# Editing a helical minibinder against the Sis1 J domain

The binder covers a helical face of the J domain of Sis1, an Hsp40 co-chaperone from Saccharomyces cerevisiae, together with an adjoining loop. This surface runs from a cluster of basic side chains, across a small hydrophobic patch, to a histidine and an aspartate in the loop. All structures and outcomes here are computed, and none is measured.

Target sequence: ETKLYDLLGVSPSANEQELKKGYRKAALKYHPDKPTGDTEKFKEISEAFEILNDPQKREIYDQYGLE

Starting binder sequence: SMNVDGVPPDEMNDEELAFAEKQTERYLVMFKQILREFQEELANGEGDDDTEIYIEKSKALIRRLERKLRRIRELRRLRQ

Predicted structure:
Amino acid sequence: ETKLYDLLGVSPSANEQELKKGYRKAALKYHPDKPTGDTEKFKEISEAFEILNDPQKREIYDQYGLE
Amino acid sequence: SMNVDGVPPDEMNDEELAFAEKQTERYLVMFKQILREFQEELANGEGDDDTEIYIEKSKALIRRLERKLRRIRELRRLRQ
């Protein structure tokens, strides 16, 4: 399962720096106050980063997916 | 559970304005840090092809959030 990585626009093998850069770009792209923003997508991106930027949560996600 | 994302300040009630003020302040802290990080990458030679574009996008969003925050604060004062 690669859904969270896809939301950040990064590889499942992304290192910490690549995850952070992907998050920054996605957050800028979808912020609700932009004309092209998307409140639900911005929330999903924020949640994806919360999971993937925590090594323990990331390991669980890589093994079991979202559930 | 309050969601004011994308709602114009002029359409918010007083509780929404108070929440949006704090939320917008948090977004400003967040995106100012994002801007600094892109600027550091460029200065260190670690930027990629679009780093300068993302610097400009960050600045533009920050200016928009600052205008929104000023309007929120103005409305809160006028309704006091």

In the starting model, binder E37, E41, D48 and D50 form salt bridges with the basic cluster of target K21, R24 and K25. Binder F31, F38 and L61 gather around target L28, while binder R64 and K68 meet target D33. Each round edits the parent sequence, meaning the best design so far, and is compared with it. Edits always refer to binder positions.

## 1. L61F

L61F is computed to be unfavorable. The ring, on helix 2, keeps leucine's contacts with target L28 and H31 and reaches K34. However, binder Y27, S58 and K68 each lose packing, suggesting that the extra bulk disturbs the surrounding fit. The parent sequence stays.

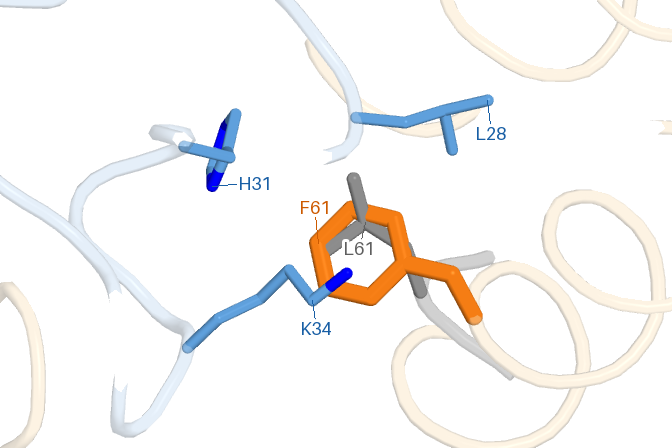
L61F, with the old side chain in gray, the new one in orange, and target L28, H31 and K34 in blue. Only one of the repeated predictions is pictured each time, with dashes for its possible hydrogen bonds; only those that persist from model to model count as bonds in the text.

## 2. D48Q

D48Q is disfavored by the calculation and is dropped. This loop aspartate forms salt bridges with target K21 and K25, whereas glutamine only hydrogen-bonds to K25. A neutral amide is probably a poorer partner for the lysines.

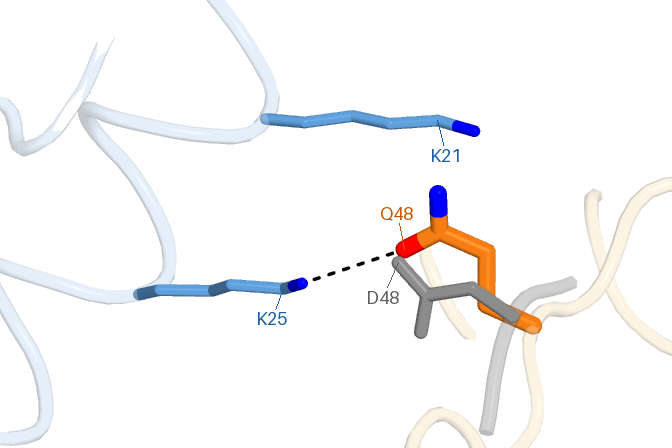
D48Q beside target K21 and K25.

## 3. Y27T

Y27T is computed to be unfavorable, so tyrosine remains. On helix 1, the tyrosine lies against target H31 and F42, but threonine reaches only H31. Giving up packing with no new interaction in return may account for the result.

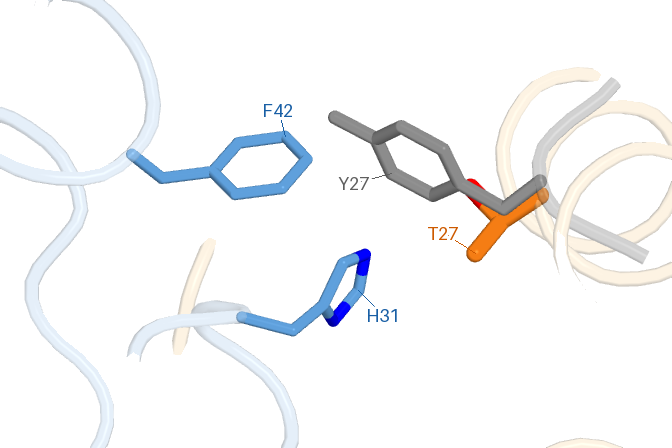
Y27T with target H31 and F42.

## 4. L61M

L61M is computed to be about neutral and is not kept. Flexible methionine adds target K34 to the L28 and H31 contacts, but binder R64 loses its hydrogen bond to the target D33 backbone. These and other shifts may cancel.

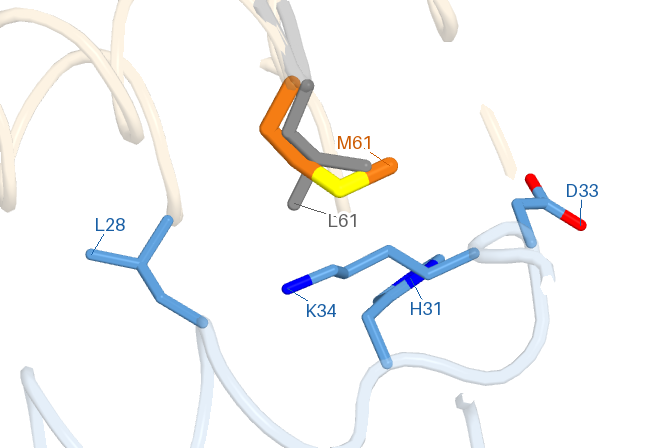
L61M among target L28, H31, D33 and K34.

## 5. M30Q/E37H

The calculation disfavors M30Q/E37H. In the parent sequence, these helix 1 positions touch target Y23 and form a salt bridge with target R24, respectively. The edited binder sits differently, with Q30 against target S46, E47 and E50, and H37 against target K20 and F49. Losing the salt bridge may help displace it, but the effects cannot be separated. Both edits are discarded.

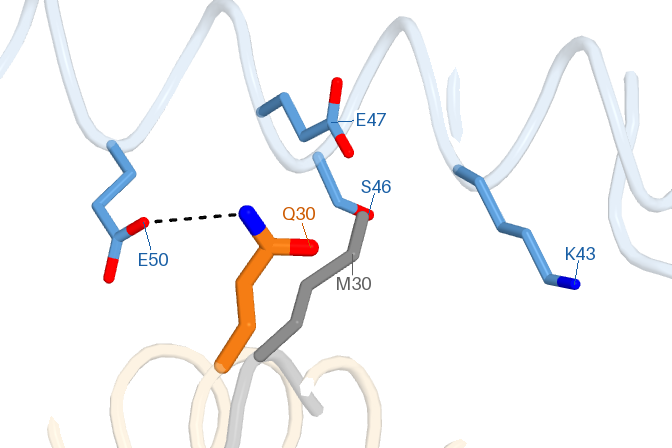
M30Q near target K43, S46, E47 and E50, with the old binder laid onto the new pose.

## 6. F38W/L61F

F38W/L61F is favored by the calculation and becomes the parent sequence. On helix 1, position 38 trades target R24 and L28 for K21, R24 and K25, whose long, cationic side chains can suit a broad indole ring. Binder F61 spans target L28, H31, D33 and K34, and binder Y54 and K57 now touch target L28, although binder D48 loses its bridge to target K25. Since L61F alone is unfavorable in round 1, tryptophan appears to help when F61 is present; its effect alone is untested.

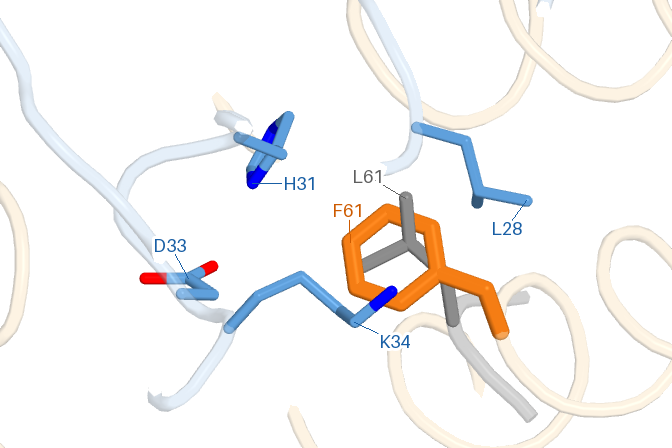
The L61F edit of this pair, with target L28, H31, D33 and K34.

## 7. L65N

L65N is strongly disfavored by the calculation and is rejected. The helix 2 leucine only grazes target H31 and D33, and asparagine only D33, so direct contacts do not explain so large an effect. Asparagine's low helix propensity may unsettle the binder, whose D5, Y27 and M30 all lose some packing with the target.

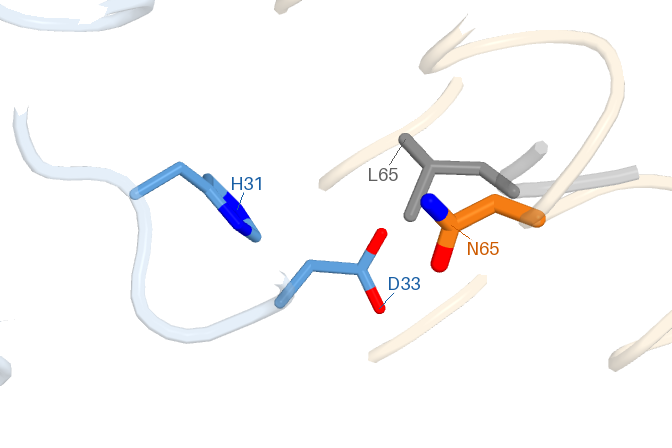
L65N near target H31 and D33.

## 8. Y54Q

Y54Q is computed to be slightly favorable and is carried forward. On helix 2, glutamine keeps tyrosine's contact with target K25 but gives up target L28, as does binder K57. A polar side chain is plausible beside lysine, though the contacts do not explain the small gain.

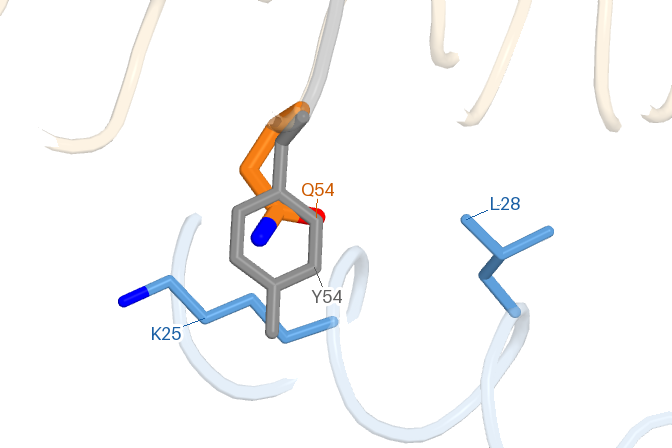
Y54Q with target K25 and L28.

## 9. S58V/F61W

S58V/F61W is computed to be strongly unfavorable, and neither edit is kept. On helix 2, valine presses against target L28, which serine hardly reaches, while tryptophan meets the same residues as phenylalanine. Farther away, binder D5 loses its hydrogen bond to target T39, and binder E37 and W38 lose some packing in the basic cluster. The combined bulk may shift the binder.

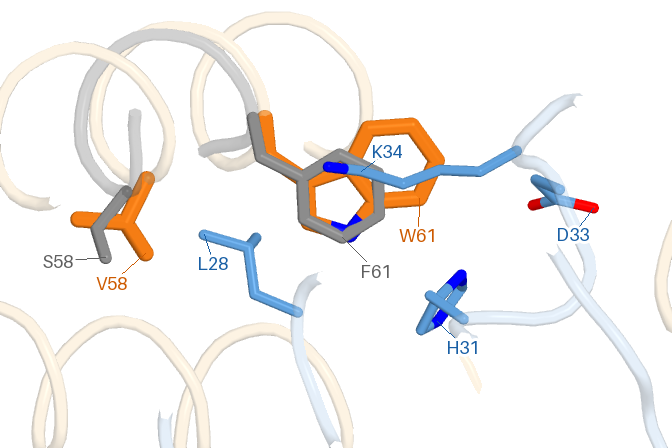
S58V and F61W with target L28, H31, D33 and K34.

## 10. Y27D

The calculation slightly favors Y27D, which joins the parent sequence. Aspartate gives up target F42 but stays against target H31 and gains a hydrogen bond to it. Threonine in round 3 makes no such bond, so this polar interaction may be what compensates for the missing ring, although the backgrounds differ.

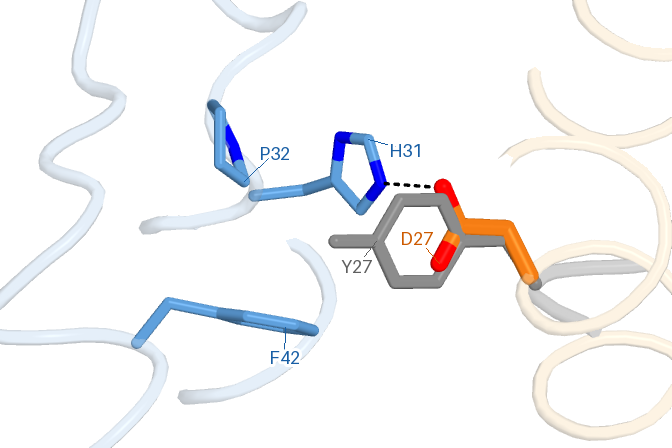
Y27D with target H31, P32 and F42.

## 11. D5A/W38E

D5A/W38E is strongly disfavored by the calculation and is discarded. In the binder's first loop, alanine gives up close packing with target P32 and T39 and the hydrogen bond to T39. Glutamate, despite its complementary charge, only brushes target R24, where tryptophan covers K21, R24 and K25. Either loss could dominate.

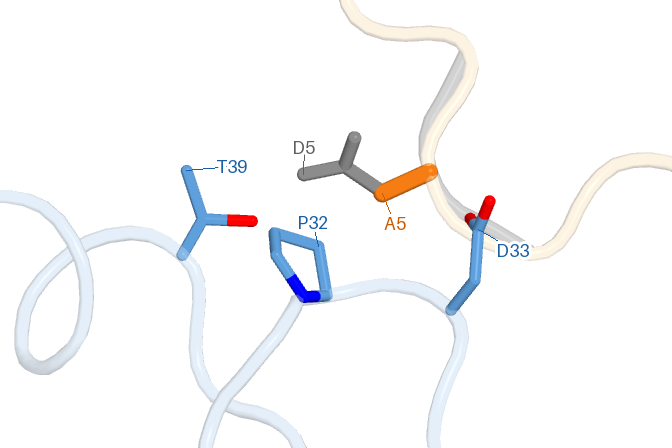
D5A near target P32, D33 and T39.

## 12. I34F/W38F

I34F/W38F makes little computed difference, and the parent sequence stands. On helix 1, F34 adds target Y23 to isoleucine's contact with R24, while the smaller ring at position 38 loses target K21. The changes may offset each other, or both may be minor.

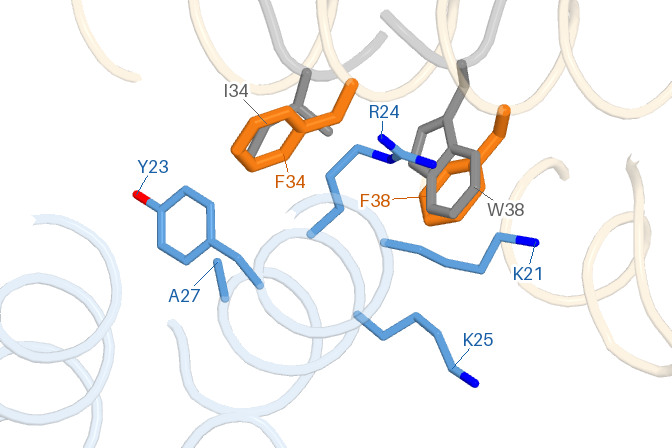
I34F and W38F with target K21, Y23, R24, K25 and A27.

## 13. I34Y

I34Y is computed to be unfavorable, so isoleucine remains. Tyrosine retains target R24 and adds packing and a hydrogen bond with target Y23. Meanwhile, binder W38 shifts from target K21 to L28, and binder M30 leaves target F42. A large ring one helical turn from tryptophan may crowd it.

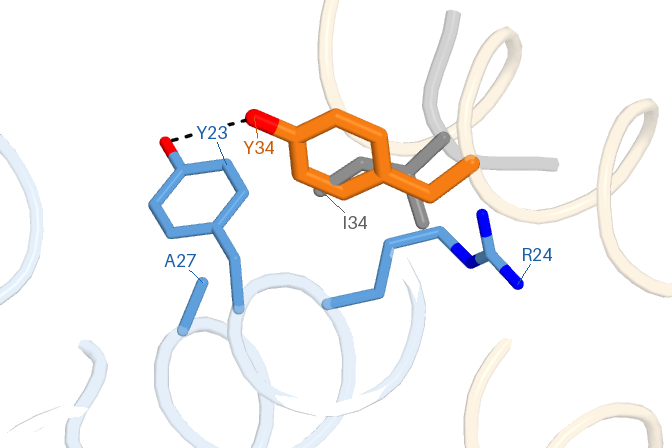
I34Y beside target Y23, R24 and A27.

## 14. L65K

L65K is neither favored nor disfavored by the calculation and is not adopted. Lysine turns a marginal contact with target D33 into a salt bridge, but that aspartate loses contact with binder F61 and lies close to the like charges of binder D5 and D27. The contrast with asparagine suggests that position 65 needs a helix-compatible side chain.

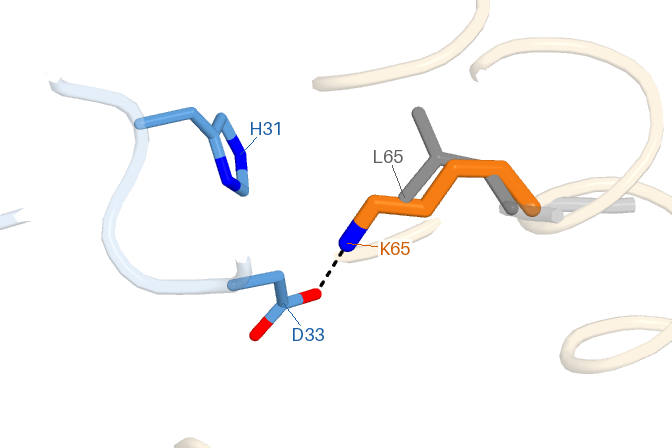
L65K with target H31 and D33.

## 15. D49G/F61L

The calculation disfavors D49G/F61L, leaving the parent sequence unchanged. Leucine keeps target L28, H31 and K34 but loses D33. Loop position 49 has no persistent target contact before or after, although glycine could loosen the loop. Neither edit can be singled out.

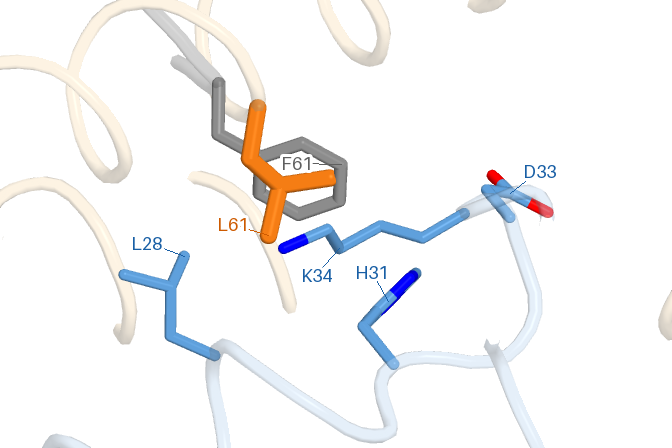
F61L among target L28, H31, D33 and K34.

## 16. D5N

D5N is computed to be about neutral, and aspartate is retained. Asparagine packs less with target T39 but preserves the hydrogen bond to it and the contact with target P32. Hydrogen bonding therefore seems to matter more here than charge.

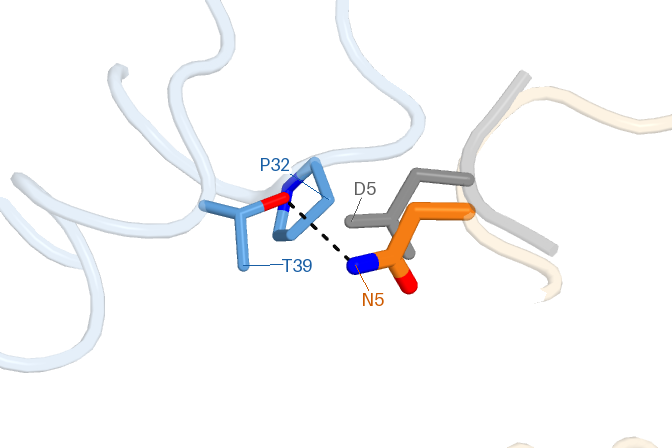
D5N beside target P32 and T39.

## 17. W38F/R64L

W38F/R64L leaves the computed outcome essentially unchanged and is not kept. Here phenylalanine covers target K21, R24 and K25, as tryptophan does. Leucine cannot make arginine's hydrogen bond to the target D33 backbone, but a new bond from binder T51 to target K21 may compensate.

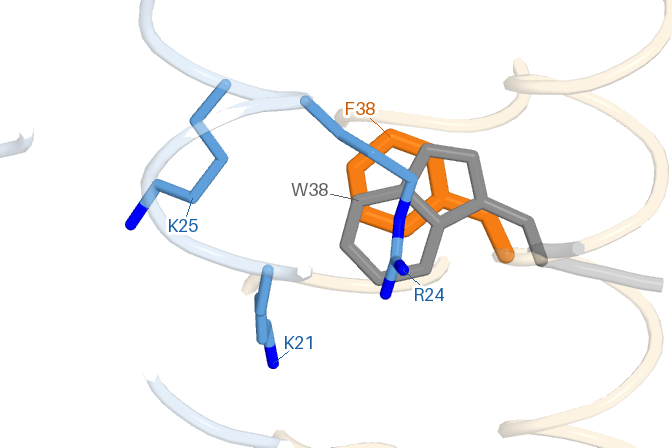
W38F against target K21, R24 and K25.

## The resulting design and the target's preferences

The best design is the parent sequence from round 10, carrying Y27D/F38W/Y54Q/L61F. The calculation strongly favors it over the start and predicts its interface with confidence.

Final binder sequence: SMNVDGVPPDEMNDEELAFAEKQTERDLVMFKQILREWQEELANGEGDDDTEIQIEKSKAFIRRLERKLRRIRELRRLRQ

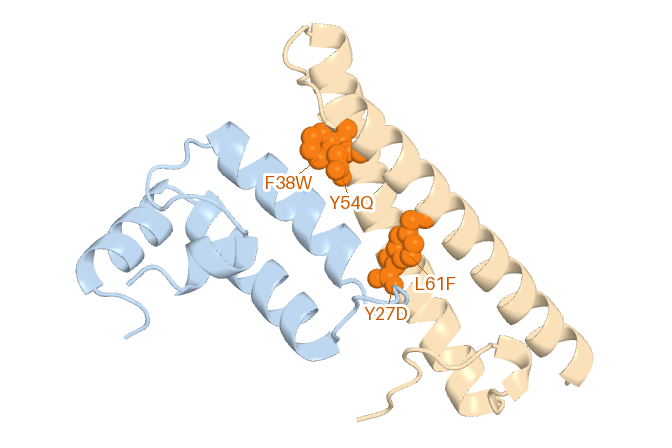
The final complex, with the target in pale blue, the binder in pale orange, and side chains that differ from the start as orange spheres.

The predictions favor a hydrophobic center, with binder F31 and F61 over target L28 and H31, binder I34 against target R24, and an aromatic ring at binder position 38 across the basic cluster. F61 is favored together with W38 but not as a lone edit, and phenylalanine at 38 is tolerated in later paired edits. Acidic binder residues E37, E41, D48 and D50 complement the cluster's charge.

Around this center, the predictions favor polar binder side chains: a hydrogen-bonding aspartate or asparagine at 5 for target T39 and, by small margins, aspartate at 27 for target H31 and glutamine at 54 beside target K25. Binder R64 and K68 engage target D33, though a further salt bridge there brings no computed gain. The predictions argue against neutralizing binder D48, or introducing threonine at 27, tyrosine at 34 or asparagine at 65. They also disfavor enlarging 58 and 61 together, stripping the contacts of 5 and 38 together, and the pairs M30Q/E37H and D49G/F61L. An added contact appears useful only when the rest of the interface can accommodate it.